The target was an EthD domain-containing protein from Periconia, possibly a single domain of the full protein. Its binding site was largely helical, bordered by a strand and adjoining loops.

Target sequence: MSTSTAKPAVIITCLYPRVPEFSFNTDYYLSTHIPLAKELWGPLGMGRVSVAEVTGSPDYAYKITIEFKDLESWETALEDESTRRLGDDGKNFTNSKPVFIAGNVIG

Starting nanobody (VHH) sequence: QVQLVESGGGLVQAGGSLRLSCAASGSFNVLPTRGWYRQAPGKQRELVAAINLRGTINYADSVKGRFTLSRDNAKNTVYLQMNSLKPEDTAVYYCNVKLGGDYWGQGTQVTVSS

Backbone model:
Amino acid sequence: MSTSTAKPAVIITCLYPRVPEFSFNTDYYLSTHIPLAKELWGPLGMGRVSVAEVTGSPDYAYKITIEFKDLESWETALEDESTRRLGDDGKNFTNSKPVFIAGNVIG
Amino acid sequence: QVQLVESGGGLVQAGGSLRLSCAASGSFNVLPTRGWYRQAPGKQRELVAAINLRGTINYADSVKGRFTLSRDNAKNTVYLQMNSLKPEDTAVYYCNVKLGGDYWGQGTQVTVSS
């Protein structure tokens, strides 16, 4: 029995647009990129992460939902030098540039 | 992957004004902390003003009330309005973006003559 008593104050949505000649290595993403993100952002306030393949949209192929402790923690993660490694790792799995959308949890 | 272009520096008499601009040529897809630092000869680079994700602006004590930082997110540009300039404001001013560490512009010289 293990439960989290921490409730995220921020939800980040990461979207990968469909681009010409779209390419996305899902095995690499799930086995390497996501574990790297957890290693680097976990200490900075990252919580649960869920990866979904988008259905019914001509504009986006993948959607990732990322919980963060609060907006300050998200800001710290964005500024942290290690985050450059996550950005640079994108070339190893996709030709799409992600969009990050942050929102305060209100319900 | 972020390129920064500063403009607006120059020579000005004490009491005068200058407006610095910093345009980013890359796409951020977020609202990173951005701002200005300055470095006088023989001194360490110091913060002048920065605006964070939340819109909070932090000014160095030495410029409060004289300098105003603003941003135009649609143009990926930040501005530093420098009023009531003093000789001690003489420095190279550097634009900064904090996104996976620091990105710096090449710097623009501001010289304030007495």

All structures and outcomes were computed predictions, with no laboratory measurement. Residues were numbered sequentially along each chain, not by an antibody scheme.

Initially, the binder's CDR1 loop reached from target Glu75 to Val99, CDR2 met target Leu71 and Glu75, and CDR3 lay against target Leu78, Glu79 and Arg84. Each round mutated the working design, the best so far, and was compared with it.

## Round 1: Leu99Phe

Binder Leu99 in CDR3 packed against target Leu78. The Leu99Phe change seemed to do essentially nothing to predicted binding and was not kept. Phenylalanine met the same leucine, suggesting that either hydrophobic side chain could cover it.

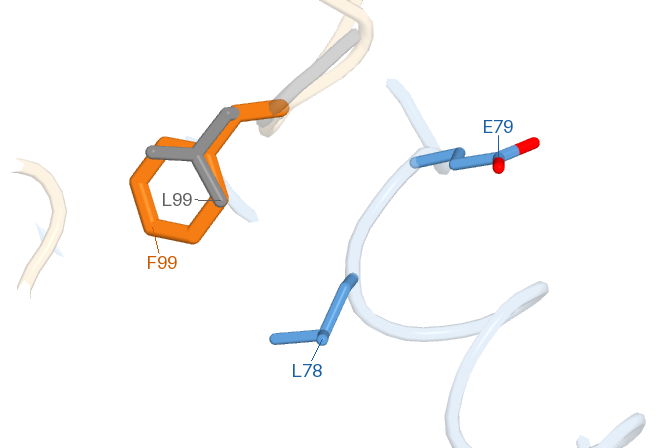
Leu99Phe beside target Leu78 and Glu79, with the old side chain gray, the new one orange and target residues blue. Each close-up shows one of several predicted models, with close polar atoms joined by dashes; the text goes by what most predictions agree on, which may be fewer bonds.

## Round 2: Phe28Trp/Asn58Asp

Neither binder Phe28 in CDR1 nor Asn58 in CDR2 touched the target consistently. On this prediction, Phe28Trp/Asn58Asp would make binding stronger, and it became the working design.

Trp28 settled against target Trp41, Leu78, Thr83, Leu86, Gly87, Pro98 and Phe100, a mostly hydrophobic pocket suited to a broad indole ring. Nearby, the backbones of binder Gly26 and Asn29 gained hydrogen bonds to target Lys97 and Pro98, respectively. Asp58 made no lasting contact, so tryptophan was the likelier cause, although this round did not separate the mutations.

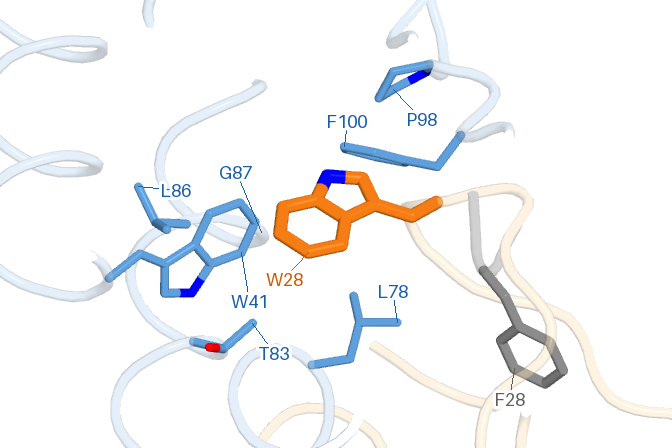
Phe28Trp among target Trp41, Leu86, Pro98 and Phe100, with the old binder overlaid on the new pose.

## Round 3: Thr33Tyr/Gly100Tyr

Binder Thr33 in CDR1 hydrogen-bonded to target Glu75 and Glu79, and the backbone of Gly100 in CDR3 to target Leu78 and Arg84. Variant Thr33Tyr/Gly100Tyr was predicted to be strongly affinity-lowering and was discarded. It could not be placed reliably on the target. Either ring may have crowded a spot where a small residue allowed close hydrogen bonding.

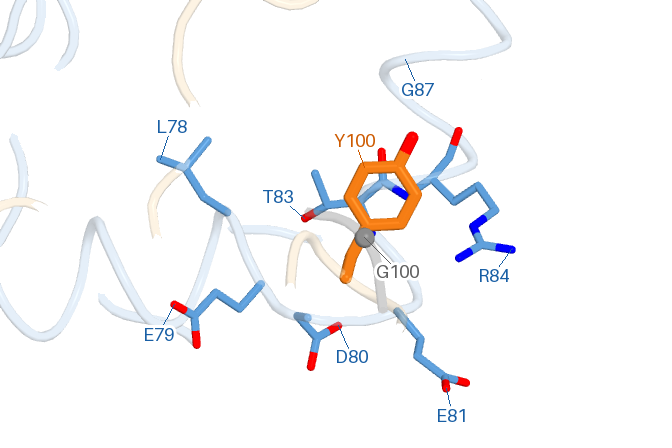
Gly100Tyr overlaid on the earlier pose, near target Leu78, Glu79 and Arg84.

## Round 4: Ser27His/Gly101Ser

Binder Ser27 in CDR1 grazed target Gly87, Lys97 and Pro98, while Gly101 in CDR3 shared a backbone hydrogen bond with target Glu79. The Ser27His/Gly101Ser change seemed to hurt predicted binding badly and was dropped.

His27 rested on target Lys97, and Ser101 bonded to target Arg84 instead of Glu79. Binder Gly100 lost its own bond to that arginine, and binder Val30 left target Leu78. The new hydroxyl may have disrupted the CDR3 bonding pattern, though the histidine could also have contributed.

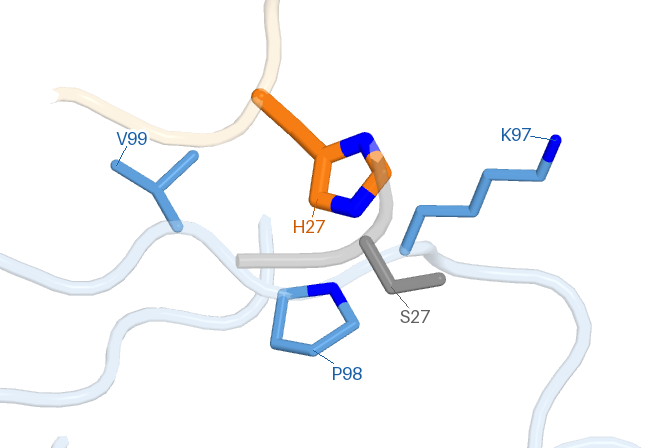
Ser27His near target Lys97, Pro98 and Val99, with the old binder overlaid on the new pose.

## Round 5: Trp28Phe/Thr33Ile

Binder Trp28 occupied the hydrophobic pocket, and Thr33 bonded to target Glu75 and Glu79. On this prediction, Trp28Phe/Thr33Ile would make binding much weaker, so the working design stood. Phe28 reached only target Phe100, and neighboring CDR1 backbone bonds disappeared. Ile33, with no hydroxyl to offer the glutamates, lost steady contact. Both losses plausibly mattered.

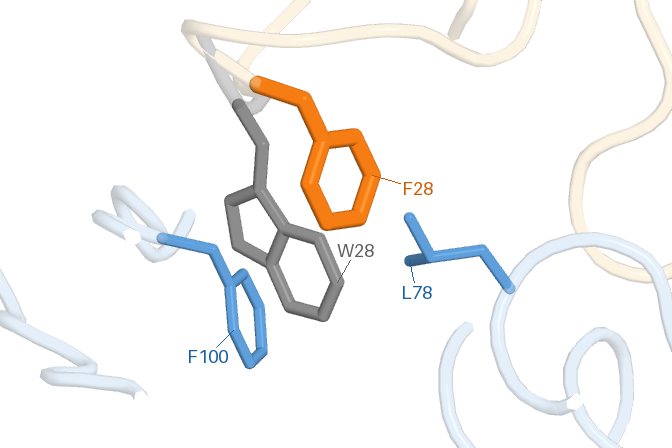
Trp28Phe near target Leu78 and Phe100, with the old binder overlaid on the new pose.

## Round 6: Arg34Met/Leu53Ile

Binder Arg34 in CDR1 had no stable target contact. Leu53 in CDR2 lay against target Trp74 and Glu75, its backbone bonding to the latter. Variant Arg34Met/Leu53Ile was predicted to be affinity-enhancing and was carried forward.

Ile53 packed against target Leu71 and Glu75 without the backbone bond, Met34 stayed off the interface, and binder Trp28 lost touch with target Leu78. Isoleucine's branching may have fitted better, or methionine may have acted within the nanobody; the contacts did not settle which.

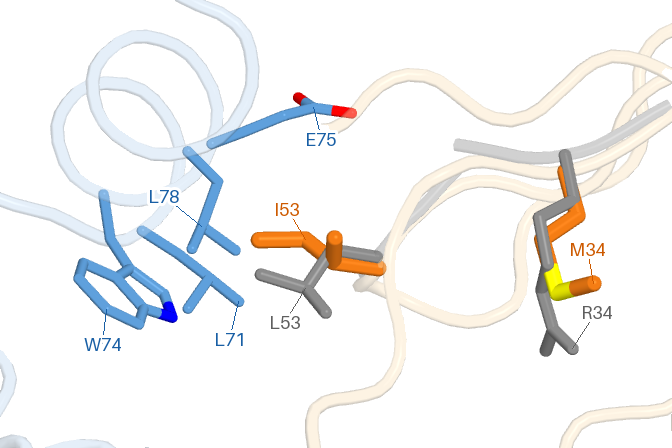
Leu53Ile and Arg34Met, with target Leu71, Trp74, Glu75 and Leu78.

## Round 7: Gly100Ser/Tyr103Arg

In CDR3, the backbone of binder Gly100 bonded to target Leu78 and Arg84, and Tyr103 both packed against and hydrogen-bonded to that arginine. The Gly100Ser/Tyr103Arg change seemed to hurt modelled binding severely and was rejected.

Ser100 kept the backbone bonds and added packing against target Thr83 and Arg84. Arg103, however, replaced the tyrosine's contacts with a positive charge beside target Arg84. Repulsion was a likely explanation, though it was not tested alone.

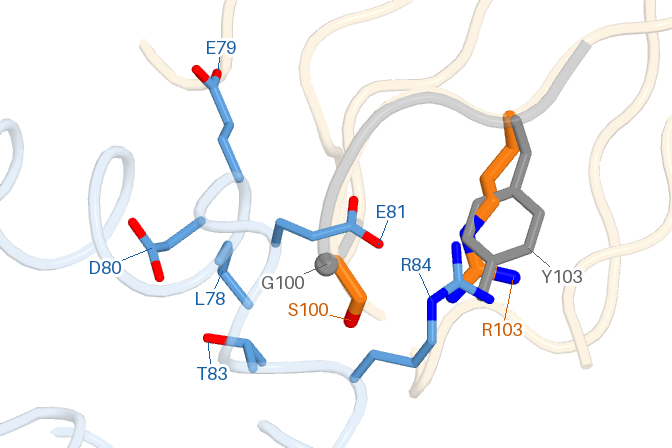
Gly100Ser/Tyr103Arg near target Leu78, Thr83 and Arg84.

## Round 8: Leu99Glu/Gly101Ala

Binder Leu99 covered target Leu78, and Gly101 bonded to the backbone of target Glu79. On this prediction, Leu99Glu/Gly101Ala would make binding far weaker, and it was set aside. No dependable pose emerged. A carboxylate probably suited neither the leucine nor its acidic neighbors, and alanine may have restricted the loop's backbone.

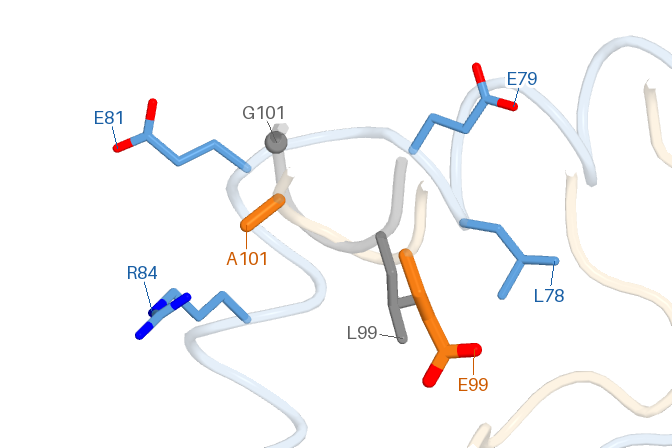
Leu99Glu/Gly101Ala near target Leu78, Glu79, Glu81 and Arg84.

## Round 9: Trp28Phe

Binder Trp28 contacted target Trp41, Thr83, Leu86, Gly87, Pro98 and Phe100. Variant Trp28Phe was computed to be strongly affinity-lowering, so tryptophan stayed. Phenylalanine remained in the pocket but no longer reached target Trp41 or Pro98. This single mutation isolated the value of tryptophan and suggested that the smaller ring left the pocket underfilled.

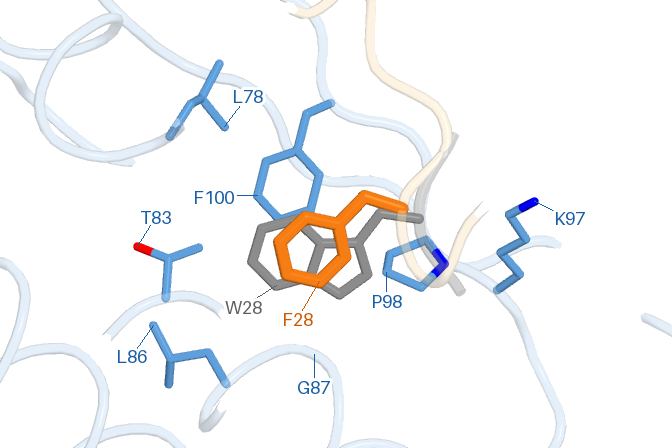
Trp28Phe among target Thr83, Leu86, Gly87, Pro98 and Phe100.

## Round 10: Asn52Ser

Binder Asn52 in CDR2 only brushed target Glu75. The Asn52Ser change seemed to hurt predicted binding and was not adopted.

Serine's contact was equally marginal. Elsewhere, binder Ile53 left target Leu71, and Asn29 lost its backbone pairing with target Pro98 and Phe100, although it bonded to the latter in another way and packing on target Leu78 increased. Asparagine may have helped position the loops, but its direct contacts did not explain the result.

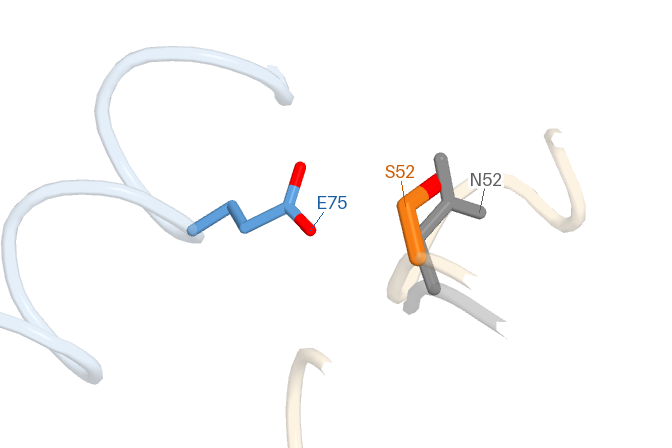
Asn52Ser beside target Glu75.

## Round 11: Trp28Gln/Ile53Leu

Binder Trp28 filled the pocket, and Ile53 rested on target Leu71 and Glu75. On this prediction, Trp28Gln/Ile53Leu would weaken binding greatly, and it was discarded.

Leu53 kept that packing and regained a backbone bond to target Glu75. Gln28 made no persistent contact, and the CDR1 backbone bonds to target Lys97, Pro98 and Phe100 vanished. A flexible polar side chain probably could not anchor the loop in a hydrophobic pocket.

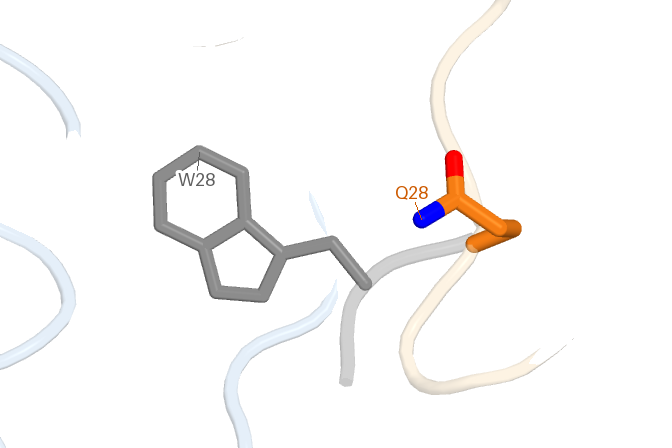
Trp28Gln, with the old binder overlaid on the new pose and no target residue near enough to draw.

## Round 12: Trp28Ser/Lys98Glu

Binder Trp28 sat in the pocket, while Lys98 in CDR3 lay against target Glu79. Variant Trp28Ser/Lys98Glu was predicted to lower affinity sharply and was dropped. Its placement was uncertain. Serine presumably left the pocket empty, and glutamate would have faced a like charge.

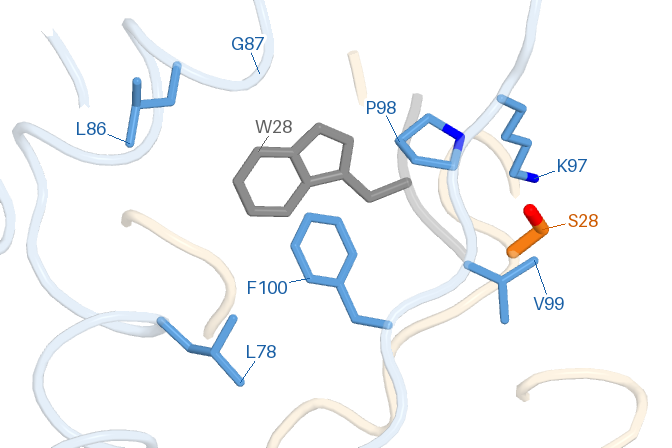
Trp28Ser overlaid on the earlier pose, near target Leu86, Gly87, Pro98 and Phe100.

## Round 13: Arg54Trp/Lys98Asp

Binder Arg54 in CDR2 formed a salt bridge with target Glu75 and packed against target Leu71; binder Lys98 touched target Glu79. The Arg54Trp/Lys98Asp change seemed to do great harm to computed binding and was rejected. No reliable complex was obtained. Removing positive charges and adding a negative one probably mismatched this acidic helix.

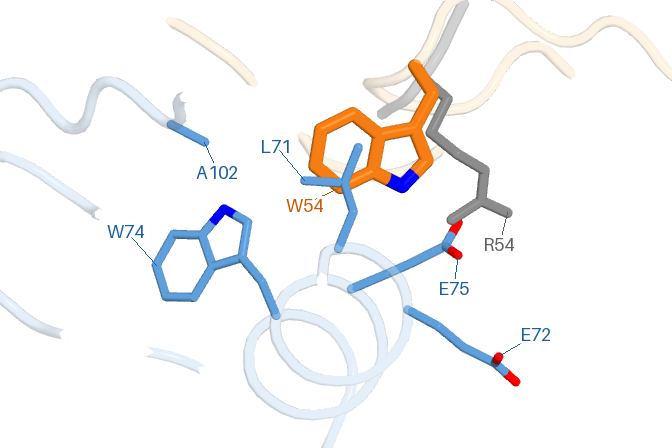
Arg54Trp overlaid on the earlier pose, near target Leu71, Glu72, Trp74 and Glu75.

## Round 14: Arg54Ser/Gly100Leu

Binder Arg54 paired with target Glu75, and Gly100 bonded through its backbone to target Leu78 and Arg84. On this prediction, Arg54Ser/Gly100Leu would make binding much weaker, leaving the working design unchanged. The pose was again unresolved. Loss of the salt bridge, crowding by leucine, or both could have been responsible.

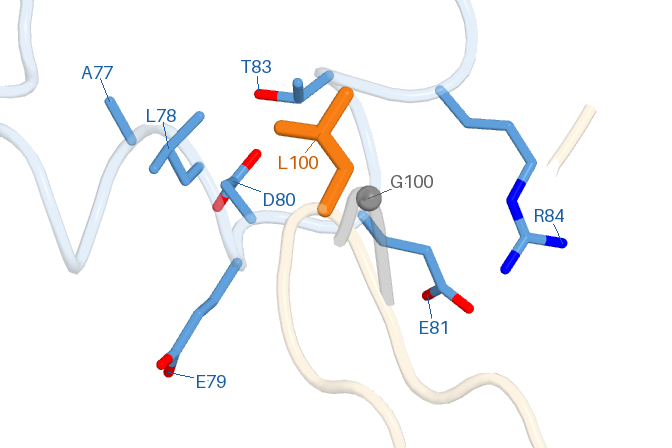
Gly100Leu overlaid on the earlier pose, near target Leu78, Glu79, Thr83 and Arg84.

## Round 15: Leu99Trp/Gly100Tyr

Binder Leu99 packed against target Leu78, next to the backbone bonds of binder Gly100. Variant Leu99Trp/Gly100Tyr was modelled as strongly affinity-lowering and was not kept.

The nanobody shifted. Trp99 met target Leu78 and Phe100, while Tyr100 bonded to target His33 and entered the pocket at Trp41, Leu86, Gly87, Pro98 and Phe100. CDR1 lost its backbone bonds along the target strand. Tyrosine apparently competed for the site used by binder Trp28, and the new contacts did not compensate.

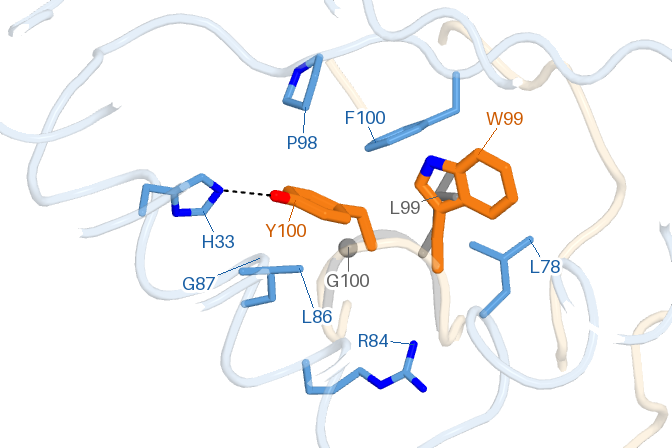
Leu99Trp/Gly100Tyr near target His33, Leu78, Leu86 and Phe100, with the old binder overlaid on the new pose.

## Round 16: Pro32Val

Binder Pro32 in CDR1 had no sustained contact with the target. The Pro32Val change seemed to help predicted binding and entered the working design. Valine also stayed off the interface, so contacts did not explain the gain. Removing proline's backbone constraint may have let CDR1 settle more favorably.

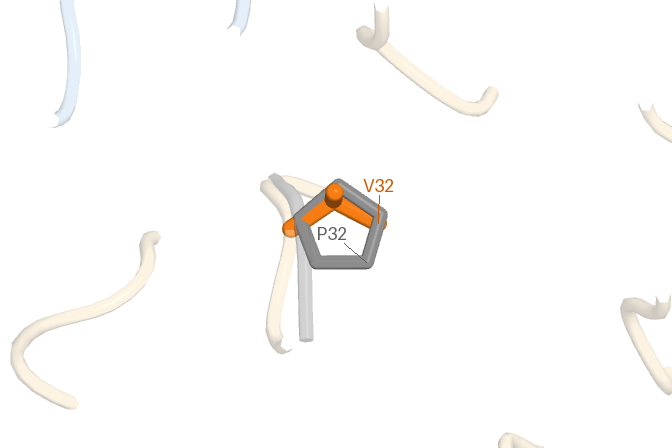
Pro32Val, with no target residue near enough to draw.

## Round 17: Trp28Phe/Val32Ala

Binder Trp28 still held the pocket, and Val32 had no regular target partner. On this prediction, Trp28Phe/Val32Ala would make binding weaker, and it was discarded. Phe28 retained target Leu86, Gly87 and Phe100 but lost Trp41, Thr83 and Pro98, while Ala32 formed no steady contact. The decline was consistent with an underfilled pocket, although alanine's share was unknown.

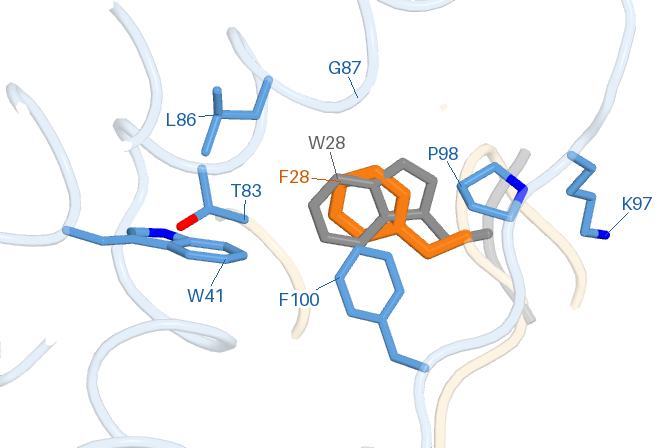
Trp28Phe among target Trp41, Thr83, Leu86, Pro98 and Phe100.

## The final design and what the target favored

The best design carried Phe28Trp/Pro32Val/Arg34Met/Leu53Ile/Asn58Asp. It was predicted to bind far better than the starting nanobody, with a confidently modelled interface.

Final sequence: QVQLVESGGGLVQAGGSLRLSCAASGSWNVLVTMGWYRQAPGKQRELVAAINIRGTIDYADSVKGRFTLSRDNAKNTVYLQMNSLKPEDTAVYYCNVKLGGDYWGQGTQVTVSS

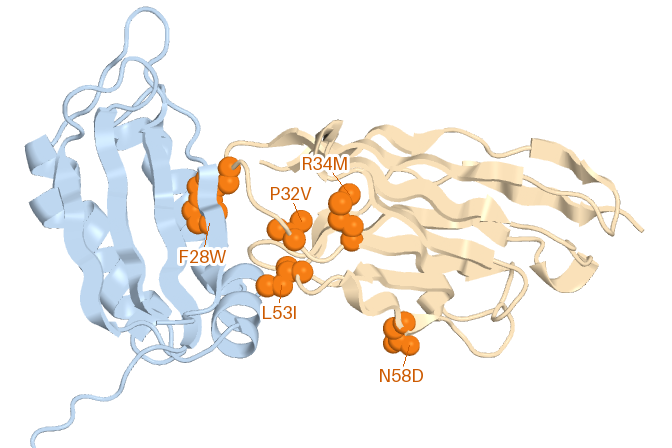
The final complex, with the target pale blue, the binder pale orange and side chains differing from the start as orange spheres.

The predictions most clearly favored tryptophan at binder position 28, in the pocket around target Trp41, Leu86 and Phe100, flanked by backbone bonds from binder Gly26 and Asn29. Every variant with a smaller residue there fared worse.

Along the target's acidic helix, they favored a small hydrogen-bonding residue at binder position 33, aliphatic packing at 53, and positive side chains at 54 and 98. Leucine or phenylalanine at binder position 99 covered target Leu78, glycines at 100 and 101 supplied backbone bonds, and Tyr103 engaged target Arg84. Most of these preferences rested on paired mutations and were less certain. Single mutations favored valine over proline at binder position 32 and asparagine over serine at 52, despite little or no direct contact.

The predictions argued against acidic residues facing target Leu78 and Glu79, a positive charge beside target Arg84, and added bulk at binder Gly100 or Gly101.